# Mutation review of a minibinder against a bacterial twin-arginine translocation pathway signal protein

Target, twin-arginine translocation pathway signal: MEEIKLNKVKVATANEVCLLFDLDEEAAPLLQENQTPAQFLQILMEHERLADAAHFLAFALPEREAVWLACLVAHSVVDESTSEAENKAITQAEQWVYKPTDEQRRTLMDIAESAGLDTPAGFAAASAFWSGDVIAHADLPPVPPPAGITGKMVWGAMVLAAYHKTPELANDRYSTYISQGIDIANGGGGKNL

Starting binder: MKKKLSFSDLEKLLKKKKDSGSFSNSEIDEEARKMFKKLFLEEFKKAFGKGHHNFSFKEFLKR

A model of the two together, with the target as the first chain:
Amino acid sequence: MEEIKLNKVKVATANEVCLLFDLDEEAAPLLQENQTPAQFLQILMEHERLADAAHFLAFALPEREAVWLACLVAHSVVDESTSEAENKAITQAEQWVYKPTDEQRRTLMDIAESAGLDTPAGFAAASAFWSGDVIAHADLPPVPPPAGITGKMVWGAMVLAAYHKTPELANDRYSTYISQGIDIANGGGGKNL
Amino acid sequence: MKKKLSFSDLEKLLKKKKDSGSFSNSEIDEEARKMFKKLFLEEFKKAFGKGHHNFSFKEFLKR
């Protein structure tokens, strides 16, 4: 495996990323002090821990990039049965990624609800909603989002998509999400794989 | 023993159900949807608390 680079990941160590979520108990021993996020991601992949690698990446990416990955993940399960509300959630989250405004961000939770809080599209839209500095209503004192909530929503989109209809494909799907995330982390669109 | 279920634990649980061979693909898919919706709602409640000024979905309870 060639050396993995994650140029847009600004957190210096994998340990810092893992403050935001709980590693699986079998993956935790692979985490060592002073590993970069790219080094830890590479170790997880070398040990064939693809679910853990995708999970880690959801928290390692900056919020806009993580939300973009969630949108690609949600797109991967779109078919003729996908609701109009689900399609709207994906496109509106993508629009926020392209031009992030607080006004649009605040609309994305209602859009997520309409898509269904049990769908990858719903989780993708929710991930964008949580990616603001303040989540409380404009009339109230500012309340920041919970630490790691964007990553949790992106991870939810990944698992729901990975297990969609054909759970036996979950690991192959995680492999795809990881490749897309690495491309995004290096300035790509996640589509040139 | 009480193990707190987290987003991290849900994928492992789904994988276990898949690997058991005892569940159809649609049952596993439906279980994933149910579990993640429940945790979504729990995270929402944690973030906004229970005060009069908390954000809430207009249509949240109508589904």

All structures and effects on binding described here were computed, not measured, and reflect how a prediction judged each interface.

Round 1. R33Q replaced an arginine in binder helix 2 that formed a salt bridge with target D118. The result was a large predicted loss, and the starting design remained the running best. Q33 still touched D118, but a neutral amide cannot pair charges with it, which probably explains much of the drop.

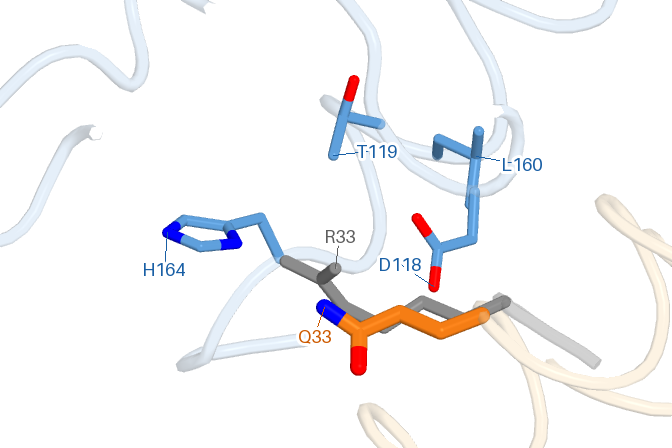
R33Q with target D118, T119, L160 and H164, showing the old side chain in gray, the new one in orange and the target's residues in blue. These views use one predicted model apiece and draw its polar contacts as dashes; the text follows the consensus of the predictions, so the two can differ.

Round 2. D29R reversed a charge in helix 2, where the aspartate lay against target H164 and hydrogen-bonded to the backbone of K165. It was predicted to be neutral and was not kept. The pose shifted, and R29 left those partners for a salt bridge with target D118, so the new interaction may only have paid for the old ones.

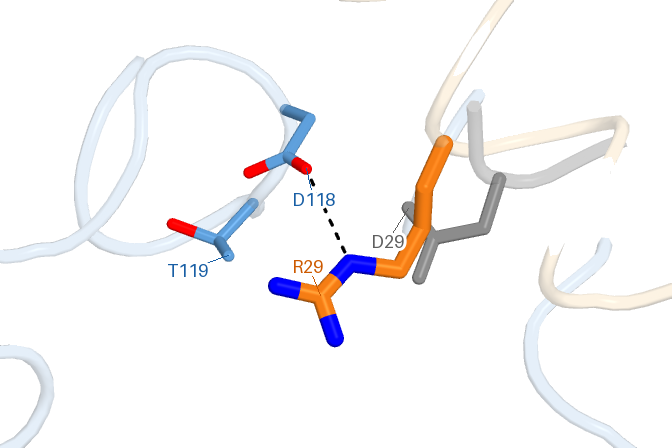
D29R with target D118 and T119, the old binder laid onto the new pose.

Round 3. A32F enlarged a helix 2 alanine that only grazed target L160. The modelled interface deteriorated sharply, and the mutation was dropped. No reliable binding pose emerged, suggesting too little room here for an aromatic ring.

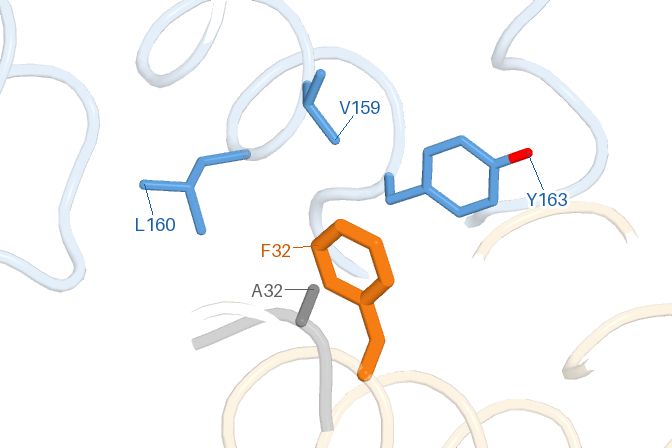
A32F with target V159, L160 and Y163.

Round 4. E43M changed a helix 2 glutamate that rested on target I149 and K152 and formed a salt bridge with the lysine. It came out far behind in the prediction and was discarded. The binder could no longer be placed with confidence. Methionine offers similar reach without the charge, pointing to the salt bridge as the likely missing piece.

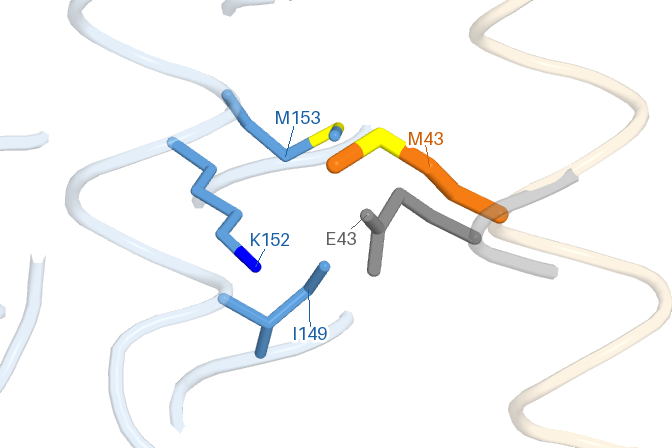
E43M with target I149, K152 and M153.

Round 5. E43Y put an aromatic ring in place of the same glutamate beside target I149 and K152. This too was a large predicted loss, leaving the running best unchanged. The pose was again uncertain. With two quite different uncharged residues faring alike, the position seems to need a negative partner for K152.

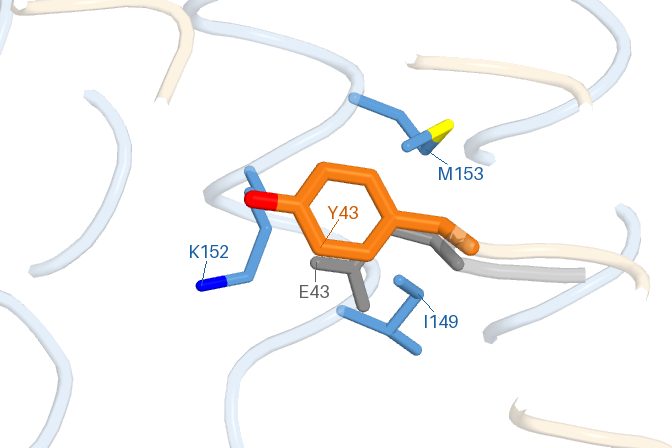
E43Y with target I149, K152 and M153.

Round 6. K18Y replaced a helix 1 lysine that lay against target Y163 and P167. The modelled interface improved, and this design became the running best. Y18 packed against target P167 and E168, and aromatic rings often sit well on proline, a plausible source of the gain. Elsewhere, binder F48 reached target A136 and binder K58 reached target D110, which may also have contributed.

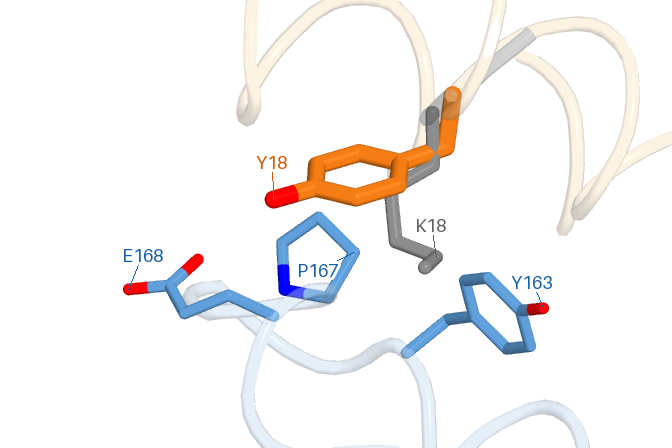
K18Y with target Y163, P167 and E168.

Round 7. F7W enlarged a helix 1 ring that contacted target F123, K152 and M153, while its backbone hydrogen-bonded to W155. The prediction showed no clear change, so F7 stayed. W7 kept the hydrogen bond and the contacts with F123 and K152, trading M153 for packing on W155. The site appears to accept a larger aromatic without rewarding it.

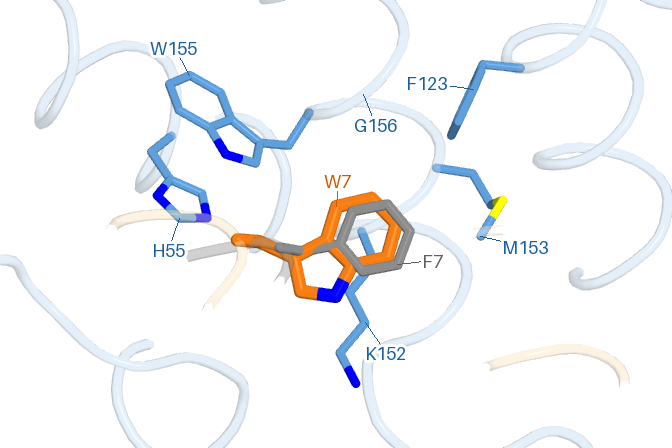
F7W with target H55, F123, K152, M153, W155 and G156.

Round 8. F60H altered a helix 3 residue that only brushed target L140. It finished about level with the running best in the prediction and was not adopted. H60 made no consistent contact with the target, and there was probably little to lose at this position in that model.

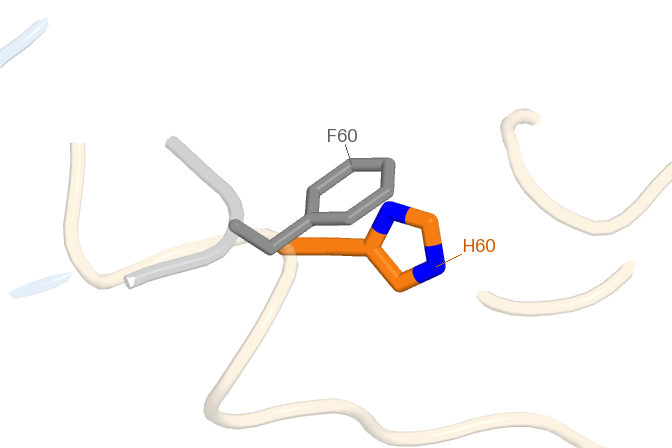
F60H, with no target residue close enough to be drawn.

Round 9. R63F replaced the binder's C-terminal arginine, which lay against target L140. The mutation was predicted to be deleterious and was set aside. F63 found no stable partner, and binder F7 and S8 lost their hydrogen bonds to target W155 and D22, although S8 formed others. A flexible, charged residue may suit this end better, given the nearby target D139.

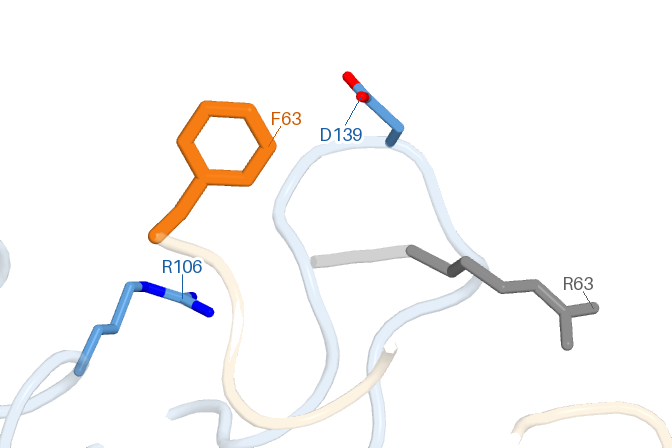
R63F with target R106 and D139, the old binder laid onto the new pose.

Round 10. L14N made a helix 1 leucine polar where it packed against target Y163. It was expected to reduce affinity greatly and was not retained. The prediction settled on no trustworthy pose. A shorter, polar side chain probably cannot supply the hydrophobic cover that leucine gave the tyrosine ring.

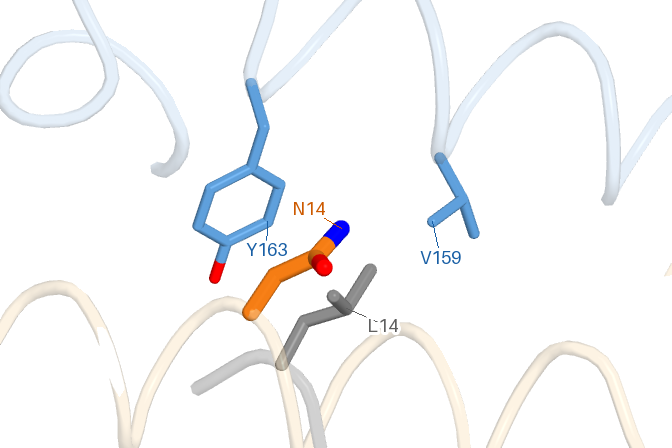
L14N with target V159 and Y163.

Round 11. K16E reversed the charge of a helix 1 residue with no consistent target contact. It came out ahead in the prediction and joined K18Y in the running best. E16 did not engage the target either, and binder K58 lost its hold on target D110, so the contacts do not explain the gain. One possibility is that glutamate eased repulsion within this lysine-rich helix.

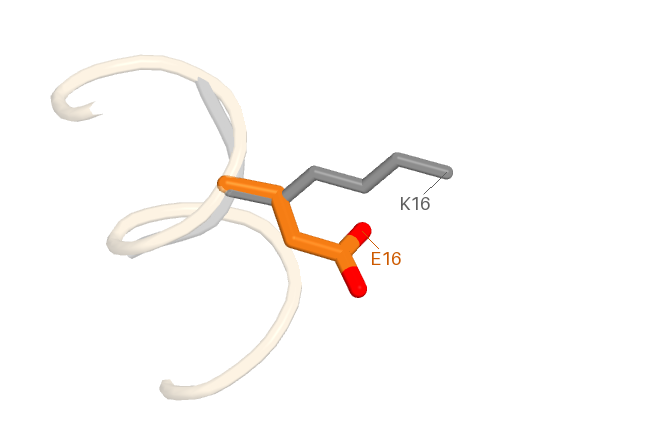
K16E, with no target residue close enough to be drawn.

Round 12. F36A removed a helix 2 ring that packed against target F123, G156, V159 and L160. The change was predicted to be neutral and was not carried forward. A36 still touched F123 and L160, while binder L10 picked up target V159. That may have compensated in part, and it shows that a well-connected residue need not be essential.

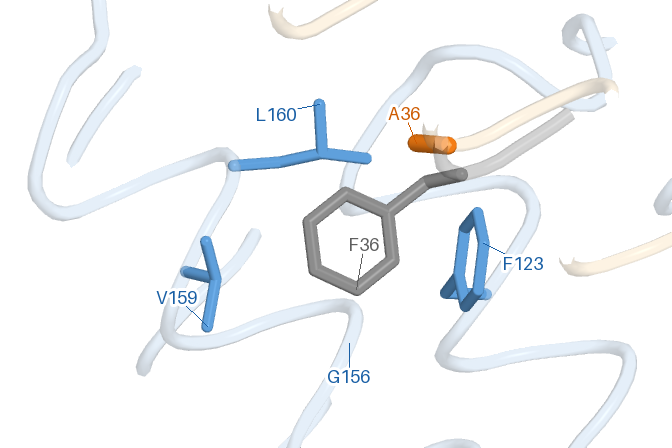
F36A with target F123, G156, V159 and L160.

Round 13. L14V shortened the helix 1 leucine on target Y163 while keeping it hydrophobic. A large predicted loss followed, and L14 stayed. V14 still touched Y163, though the distant binder F57 and R63 lost contact with target M109 and L140. Valine, like asparagine, has less reach than leucine and favors helices less, so hydrophobicity alone appears insufficient here.

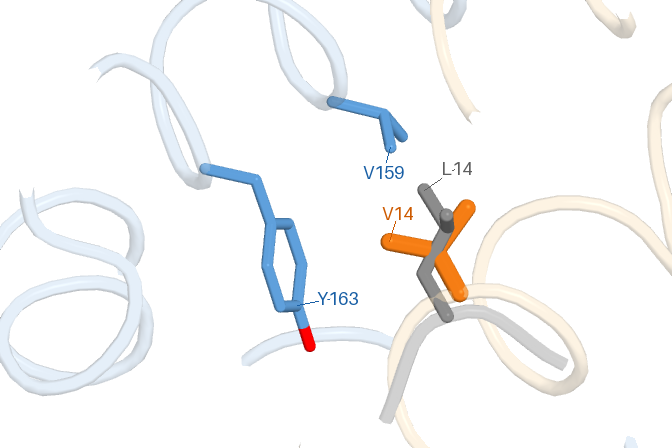
L14V with target V159 and Y163.

Round 14. E11D shortened a helix 1 glutamate that packed against target W155, V159, Y163 and Y174 and hydrogen-bonded to both tyrosines. The modelled interface deteriorated badly, and the running best stood. D11 kept the tyrosine bonds but exchanged V159 for A51. Meanwhile, binder N25, D29 and R33 lost their polar links to target E168, K165 and D118. Reaching the tyrosines with a shorter side chain may have pulled helix 2 out of alignment.

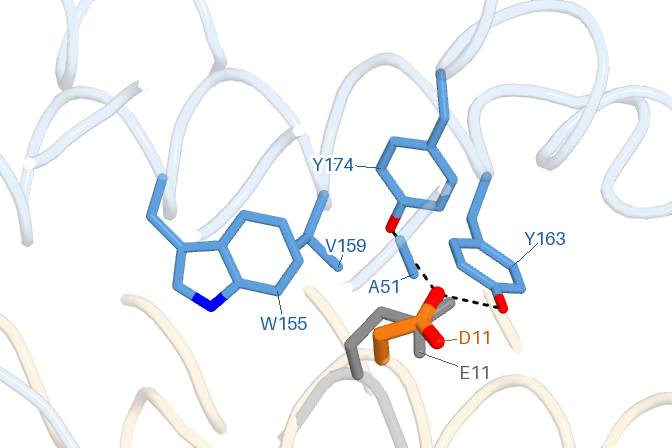
E11D with target A51, W155, V159, Y163 and Y174.

Round 15. A47I added bulk to a helix 2 alanine that sat against target W130 and P146. It fell behind in the prediction and was dropped. I47 touched the same residues and gained no new partner, while binder R63 lost target L140. A branched side chain may crowd a spot that alanine already fills.

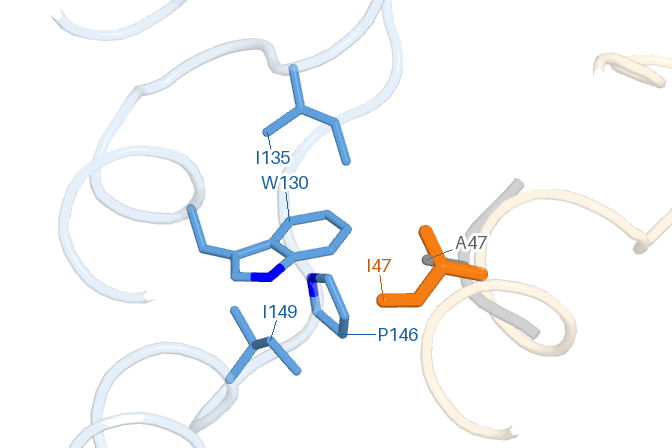
A47I with target W130, I135, P146 and I149.

Round 16. E11M swapped the helix 1 glutamate bonded to target Y163 and Y174 for a nonpolar residue of similar length. It was predicted to be strongly deleterious and was not kept. No dependable pose was found. Methionine is a poor partner for tyrosine hydroxyls, so together with E11D this suggests that both the carboxylate and its reach matter.

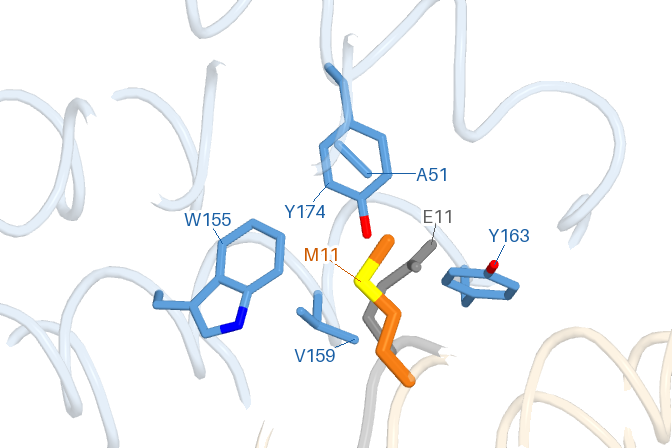
E11M with target A51, W155, V159, Y163 and Y174.

Round 17. F7R put a positive charge in place of the helix 1 ring on target F123, K152 and M153. The design came out far behind in the prediction and was discarded. Its placement on the target became uncertain. Since tryptophan was tolerated, the likely cause is the loss of aromatic packing, perhaps with repulsion from target K152.

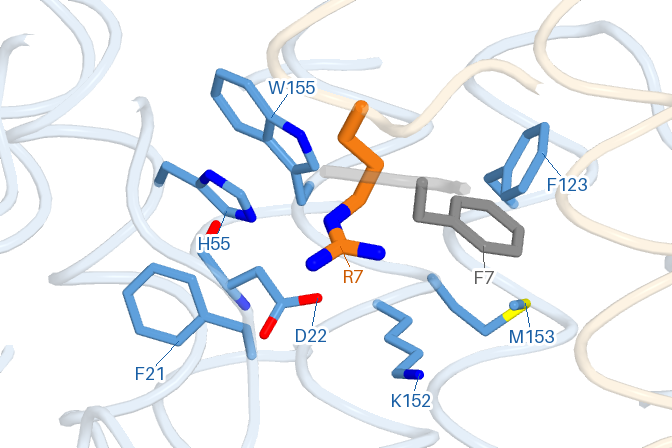
F7R with target F21, D22, H55, F123, K152, M153 and W155.

The best design overall carried K16E+K18Y. It came out far ahead of the start in the prediction, with a confidently modelled interface.

Final binder: MKKKLSFSDLEKLLKEKYDSGSFSNSEIDEEARKMFKKLFLEEFKKAFGKGHHNFSFKEFLKR

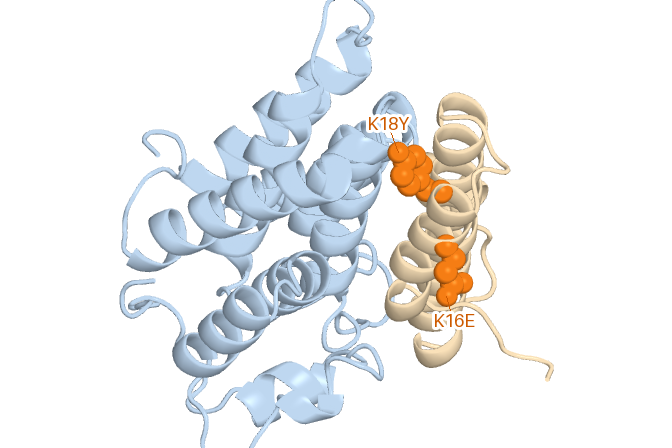
The whole final complex, with the target in pale blue, the binder in pale orange and the side chains that differ from the start as orange spheres.

The predictions favor a binder that combines hydrophobic packing with well-placed charges. In helix 1, they favor an aromatic at position 7 against target F123 and K152, glutamate at 11 for target Y163 and Y174, leucine at 14 on Y163, and tyrosine at 18 on target P167. Glutamate at 16 was also favored, without a direct contact. In helix 2, they favor R33 paired with target D118, E43 paired with target K152, and small residues at 32 and 47. At the C terminus they prefer R63, which formed a salt bridge with target D139 in the final model.

Binder F40, F44 and F48 covered the hydrophobic target surface around F123 and W130 but were never varied, so their importance is untested. Positions 29, 36 and 60 each tolerated the one substitution tried. The predictions argue against neutralizing E11, R33 or E43, shortening E11 or L14, placing a positive charge at 7, and adding bulk at 32 or 47.